Target sequence, a 4,5-dioxygenase from Pseudomonadota: MTSSDIATITGWHAHVYFDASSRDAAWAFRETIERRFGASVQLGRFHERLVGPHPTWSYQIAFEPTQFADVVPWLVLHHGALDVFLHPNTGDELRDHRDAAAWIGRSYTLNLDALTP

Starting binder, a 125-residue nanobody: EVQLVESGGGLVQPGGSLRLSCAASGFPFRRYAMSWVRQAPGKGLEWIGRINSGGRTNYNPSLKSLVTISRDNSKNTLYLQMNSLRAEDTATYYCAKSPFAGYGYDDDEDYFDYWGQGTTVTVSS

Predicted structure:
């Protein structure tokens, strides 16, 4: 099966990674995203704990495929020292996180066991 | 117009089993996490569990052994299988839609933007 069928993408998630030392910067970045994009994105909770497969603290930015060209270039140019995990939503959760992963900044090893039964 | 319509409730005897259905329309069902929530008479809401868009389930630990949540994306239908029913399982059962398209993770709190009207299950004893 091919991971390149763009029509299977129903949305995108970008996860901004941070920790205790970068917490304030991550929060400020979240506020900037909200001001810049408003209702064009959905911001998830600001997690000061591990959730899902993420190996550090994070929050989610969810957006539609039509917003990709606005959101992703902006994140590339403005992420600073924060790292961002970007993946599509295709209906295959494990493949989306493992095989279709994209990184802005440093990459991390995900806890993929959190995504399997 | 988002609609969630529960069915399958009714009167059952203790020890029995019941499968509830939730017919969804008005949104791209397969993209969203869905949950079951119940409310016993005179009690608050109790979250039962969630199934994400990829089919992964997460359950209230106190109910995990009693329930199974599934979905059929080709029929836009969410299911709740309940077994070994007891009088304390008497409640109105609701399906609820997550506001976020995409997967969602098990250890996040559930928020719901749309609810069904509920279906009532009565376990007679």
């Amino acid at each position: 099966m091919t991971s390149s069928d763009i029509a299977t993408i129903t949305g995108w998630h970008a996860h901004v990674y941070f920790d205790a030392s970068s917490r304030d910067a991550a929060w400020a970045f979240r506020e900037t995203i909200e001001r810049r994009f408003g209702a064009s994105v959905q911001l998830g909770r600001f997690h000061e704990r591990l959730v899902g497969p993420h190996p550090t603290w994070s929050y989610q930015i969810a957006f539609e495929p039509t917003q990709f060209a606005d959101v992703v270039p902006w994140l590339v140019l403005h992420h600073g020292a924060l790292d961002v995990f970007l993946h599509p939503n295709t209906g295959d959760e494990l493949r989306d996180h493992r095989d279709a992963a994209a990184w802005i900044g440093r990459s991390y090893t995900l806890n993929l066991d959190a995504l399997t039964p | 117009e988002v609609q969630l319509v529960e069915s399958g409730g009714g009167l059952v005897q203790p020890g029995g089993s019941l499968r509830l259905s939730c017919a969804a329309s008005g949104f791209p069902f397969r993209r969203y996490a869905m949950s079951w929530v119940r409310q016993a008479p005179g009690k608050g809401l109790e979250w039962i569990g969630r199934i994400n868009s990829g089919g992964r389930t997460n359950y209230n630990p106190s109910l995990k052994s009693l329930v199974t949540i599934s979905r059929d994306n080709s029929k836009n239908t969410l299911y709740l299988q309940m077994n070994s029913l007891r009088a304390e399982d008497t409640a109105t059962y609701y399906c609820a839609k997550s506001p976020f398209a995409g997967y969602g993770y098990d250890d996040d709190e559930d928020y719901f933007d749309y609810w069904g009207q509920g279906t009532t299950v009565t376990v007679s004893s």

The site combined a histidine-rich pocket (His13, His15, His54, His87, His97), a basic loop carrying Arg45 and Arg49, and an acidic patch at Glu93 and Asp96. The binder's CDR3 placed Tyr103 and Tyr105 among the histidines and acidic residues along the basic loop, while CDR2 met target Glu93 and CDR1 touched target Thr10. Numbering is sequential along each chain. All structures and outcomes were computed rather than measured, with each variant judged at its predicted interface. Each trial was compared with the parent sequence, the best design up to that point.

In the first trial, p.Arg56Leu + p.Glu109Asp was predicted to weaken binding. In the parent, binder Arg56 formed a salt bridge with target Glu93 and lay against Leu115, while binder Glu109 paired with target Arg45. The variant could not be placed reliably. Removing one charge or shortening the other's reach could each have been responsible.

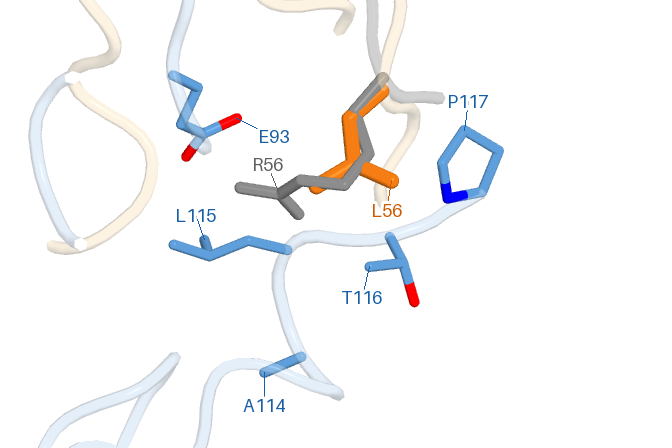
The p.Arg56Leu substitution near target Glu93 and Leu115, with the old side chain gray, the new one orange and target residues blue. Here and below, any dashes link polar atoms that lie close in one sampled model; the text goes by what most predictions agree on, which may be fewer bonds.

With p.Pro99Lys + p.Phe100Leu installed, the binder was predicted to be far superior, and it became the parent sequence. Binder position 99 kept its backbone hydrogen bond to target Gln42. Binder Phe100 had rested only on Gln42, whereas Leu100 also reached target Leu43, Gly44, Gln60 and Ala62. The branched side chain may have fitted better, or removing proline may have relaxed CDR3; the trial did not separate the two.

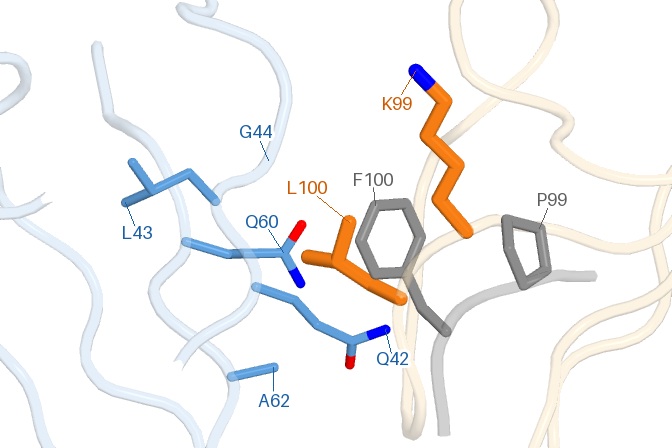
The p.Pro99Lys + p.Phe100Leu substitutions beside target Gln42, Leu43, Gly44, Gln60 and Ala62.

The p.Arg56Gly + p.Gly102Leu form was modelled as gripping the target far less tightly, and no dependable binding mode emerged. Glycine at binder position 56 could not bridge to target Glu93, and leucine added bulk where binder Gly102 had just grazed target His13 and Asn89. Either substitution might have unseated the binder.

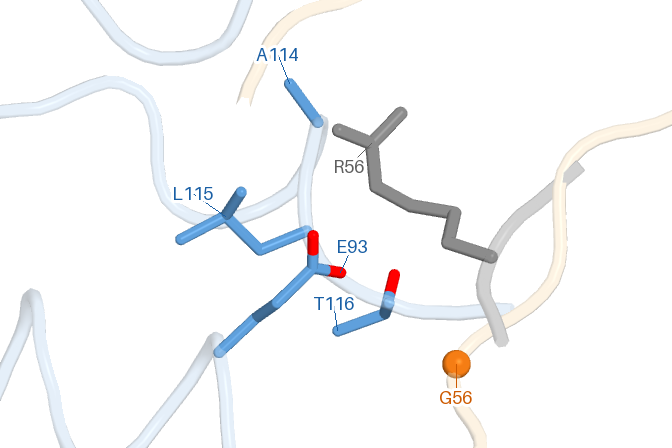
The p.Arg56Gly substitution with target Glu93, Ala114, Leu115 and Thr116.

The substitution p.Arg31Gly rendered the binder less potent than the parent sequence in the prediction. In CDR1, Arg31 had lain against target Thr10, hydrogen-bonded to its backbone and paired with Glu64. Glycine held no lasting contact, and binder Leu100 lost part of its packing, suggesting that a side chain here helped steady this edge of the interface.

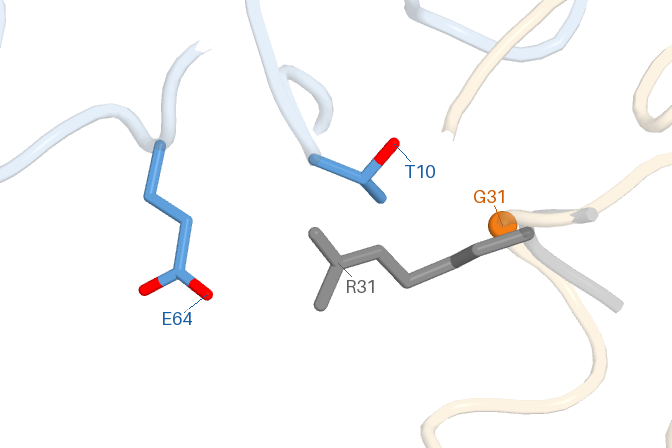
The p.Arg31Gly substitution beside target Thr10 and Glu64.

The bottom line on p.Arg56His + p.Asp110Gln was much poorer predicted binding. The complex had no trustworthy arrangement. Histidine, shorter and mostly neutral, was probably a poor replacement for arginine opposite target Glu93. Binder Asp110 had only brushed target Arg45, though losing its charge near the basic loop may also have mattered.

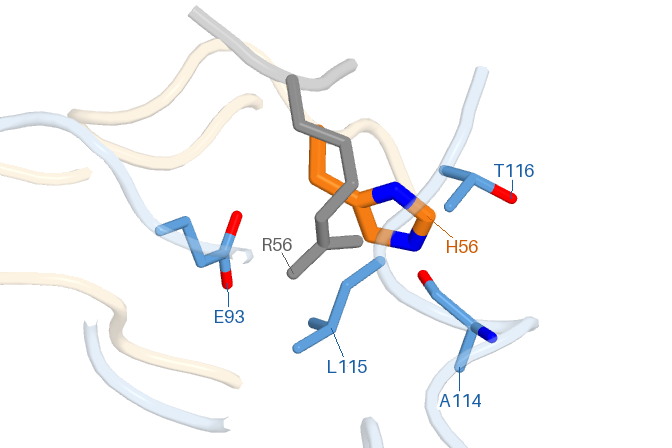
The p.Arg56His substitution near target Glu93 and Leu115.

In the computational screen, p.Tyr32His was predicted to weaken binding sharply. Neither residue at this CDR1 position held on to the target, so direct contacts did not explain the result. CDR3 lost interactions, including those of binder Leu100 with target Ala62 and binder Asp107 with target Arg49. The tyrosine may have supported that loop from within the nanobody.

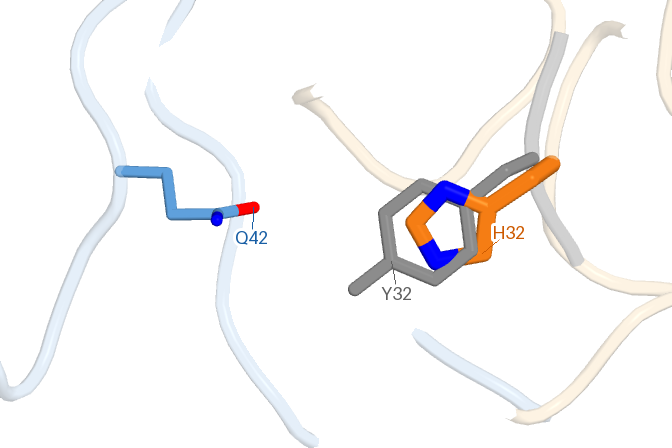
The p.Tyr32His substitution with target Gln42.

Carrying p.Asn52His + p.Arg56Asn, the nanobody was expected to be a far inferior binder. Its His52 preserved the hydrogen bond that Asn52 had made to target Glu93, but Asn56 merely skimmed target Gly91 and Glu93, giving up the salt bridge and the Leu115 contact. A hydrogen bond alone seemed insufficient at this acidic patch, although histidine could have carried its own cost.

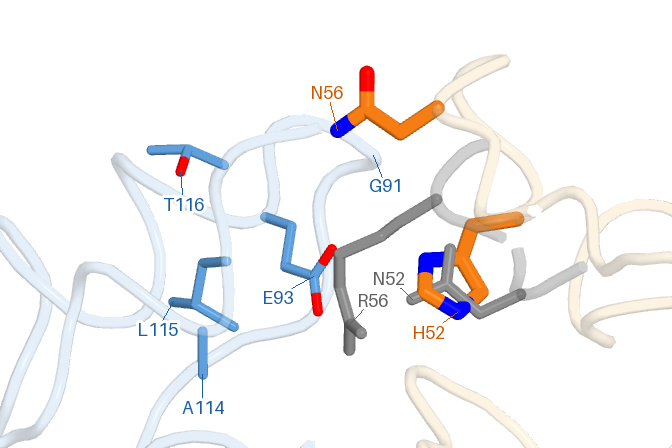
The p.Asn52His + p.Arg56Asn substitutions near target Gly91, Glu93 and Leu115.

The p.Tyr111Lys form held the target much less tightly in the model. Binder Tyr111 had lain along target Gly44 and Arg45 and hydrogen-bonded to target Arg30. Lysine surrendered these contacts and put a positive charge beside Arg45, where repulsion was likely. Binder Leu100 also came away from target Leu43, Gln60 and Ala62.

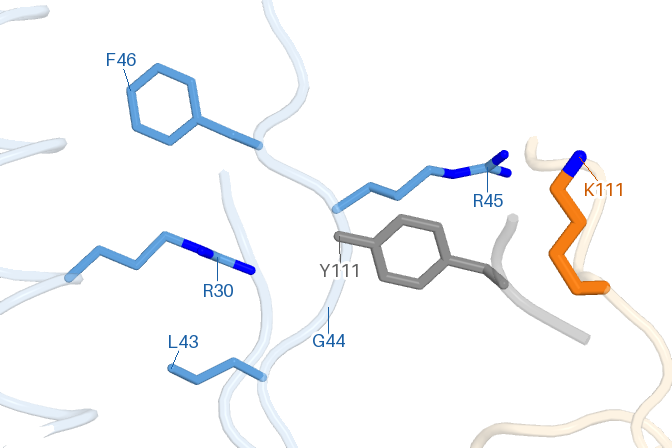
The p.Tyr111Lys substitution beside target Arg30, Gly44 and Arg45.

Relative to the parent sequence, p.Gly104Asp + p.Tyr111Asp lowered predicted binding potency. Binder Asp111 gained a salt bridge with target Arg45, but Asp104 found no stable partner where glycine had lightly touched target Gln60. The flanking Tyr103 and Tyr105 lost hydrogen bonds to target Gln60 and His54, respectively. Replacing the flexible glycine between them may have cost more than the new bridge returned.

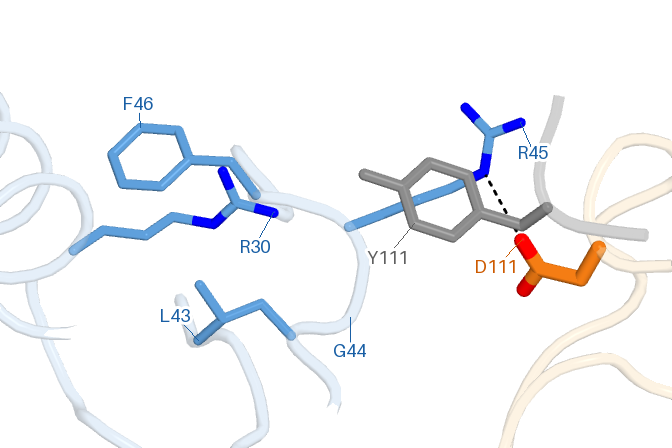
The p.Tyr111Asp substitution beside target Arg30, Gly44 and Arg45.

For p.Gly102Tyr, the computed verdict was poorer binding. The new ring settled against target His13 and Asn89, which glycine had hardly reached. However, binder Leu100 lost target Leu43 and Gln60, and binder Arg56 lost target Leu115. Accommodating the ring apparently shifted other residues, so extra local packing did not make a better interface.

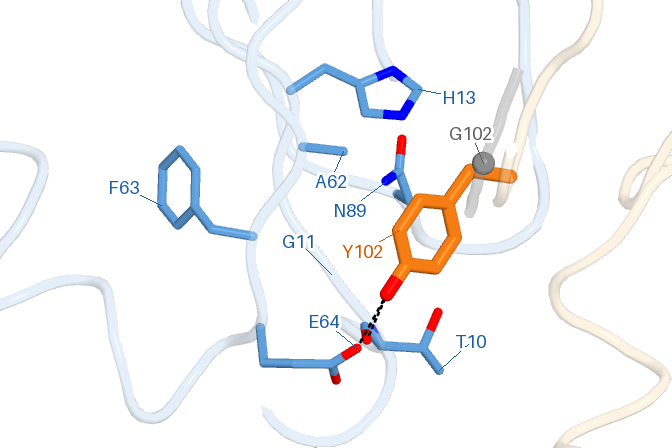
The p.Gly102Tyr substitution among target Thr10, His13, Ala62 and Asn89.

The screen predicted that p.Tyr105His + p.Tyr111Gln would weaken binding greatly. Binder Tyr105 had covered target Val51 through His54 and Gln60, with a hydrogen bond to His54; the smaller histidine kept only a glancing contact with Gln60. Binder Gln111 offered neither an aromatic face nor a negative charge to target Arg45 and made no persistent contact. Both losses plausibly contributed.

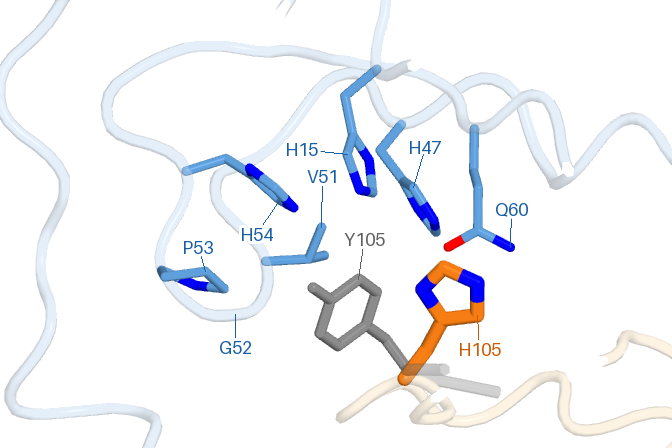
The p.Tyr105His substitution near target Val51, Gly52, Pro53, His54 and Gln60.

With p.Arg31Gln + p.Tyr111Asp in place, the binder was predicted to be superior, and both substitutions were carried forward. Binder Gln31 stayed against target Thr10 without arginine's polar contacts. Binder Asp111 traded the tyrosine's contacts for a salt bridge with target Arg45, which binder Asp107 now also engaged. Better charge pairing was a likely explanation, and the result cast further suspicion on Asp104 in the earlier combination.

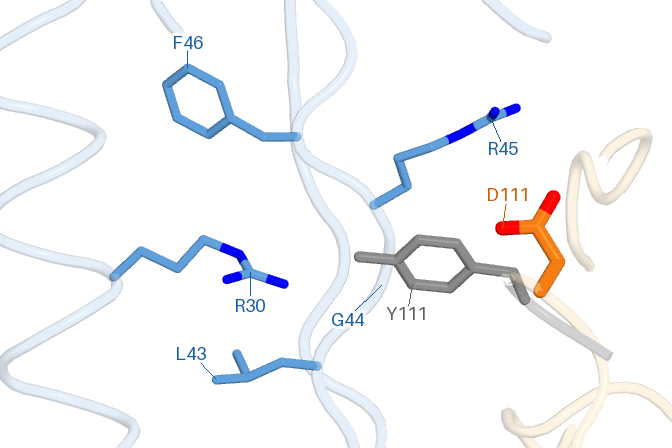
The p.Tyr111Asp substitution with target Arg30 and Leu43 through Phe46.

The p.Gly54Tyr + p.Tyr105Arg form was computed to grip far less tightly, and its position on the target was uncertain. Arginine replaced the ring that had lined the target's Val51 to His54 stretch and brought positive charge toward the basic loop. Tyrosine added bulk in CDR2, where Gly54 had scarcely met target Gly91. Either could have disrupted the fit.

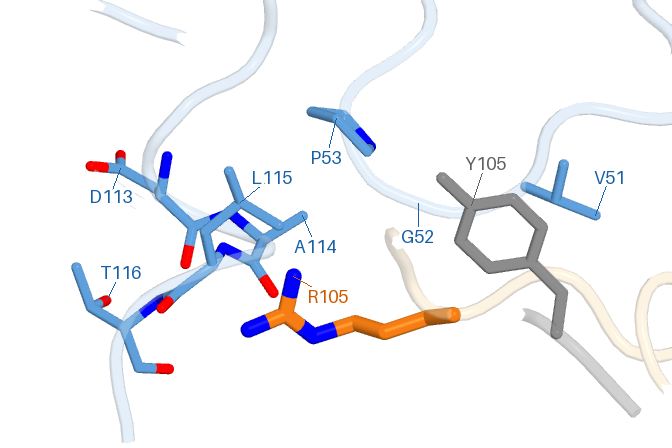
The p.Tyr105Arg substitution, overlaid on the parent's pose, with target Val51, Gly52, Pro53 and Leu115.

The substitution p.Ala33Gly made the binder more potent in the prediction and entered the parent sequence. Neither residue at this CDR1 position made steady contact with the target, and the contacts offered no explanation. Removing the methyl group might have eased packing between the binder's own loops.

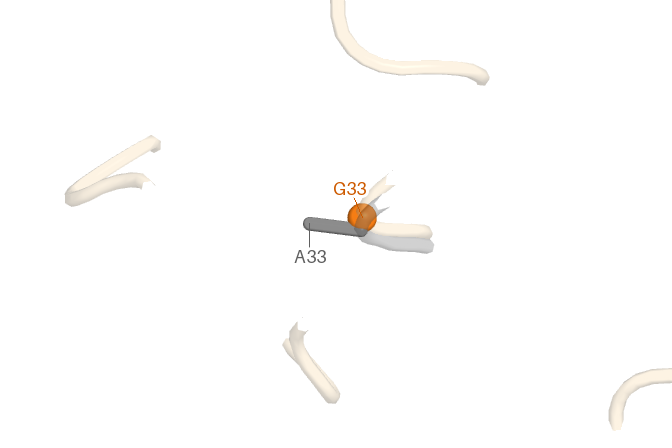
The p.Ala33Gly substitution, with no target residue close enough to draw.

The bottom line on p.Gln31Arg was essentially unaffected predicted binding, so the parent sequence kept glutamine. Both side chains rested on target Thr10, suggesting that this contact mattered more than charge. The result also pointed to Asp111 as the main contributor in p.Arg31Gln + p.Tyr111Asp, although this comparison was made with Gly33 present.

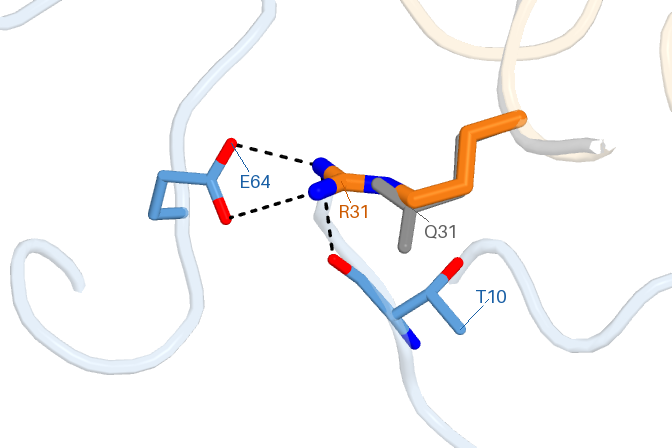
The p.Gln31Arg substitution beside target Thr10 and Glu64.

The best design overall carried p.Arg31Gln + p.Ala33Gly + p.Pro99Lys + p.Phe100Leu + p.Tyr111Asp. Its interface was confidently modelled, and its predicted binding ranked far above that of the start.

Its sequence: EVQLVESGGGLVQPGGSLRLSCAASGFPFRQYGMSWVRQAPGKGLEWIGRINSGGRTNYNPSLKSLVTISRDNSKNTLYLQMNSLRAEDTATYYCAKSKLAGYGYDDDEDDFDYWGQGTTVTVSS

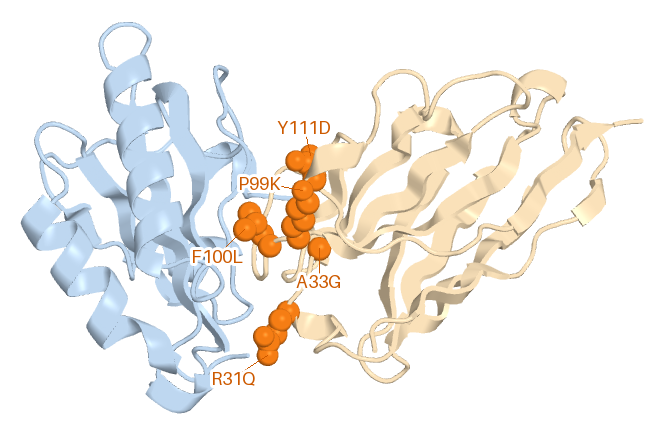
The whole final complex, with the target pale blue, the binder pale orange and side chains that differ from the start as orange spheres.

The predictions favored an aromatic centre with complementary charges on either side. Binder Tyr103, never varied, lay against the target between His87 and His97 and hydrogen-bonded to Asp96, while Tyr105 lined target Val51 through His54. Acidic binder residues at 107 and 111 suited the basic loop at Arg45 and Arg49. Binder Arg56, alongside Asn52, suited target Glu93; every variant lacking that arginine ranked lower, though each carried a second substitution.

Around this core, the models preferred the binder's Lys99 and Leu100 together near target Gln42, glutamine or arginine at 31 against target Thr10, tyrosine at 32 and glycine at 33. They argued against a positive charge at binder position 111, glycine at 31, bulk at 102 and, on evidence from paired substitutions only, replacing Gly104 or Tyr105.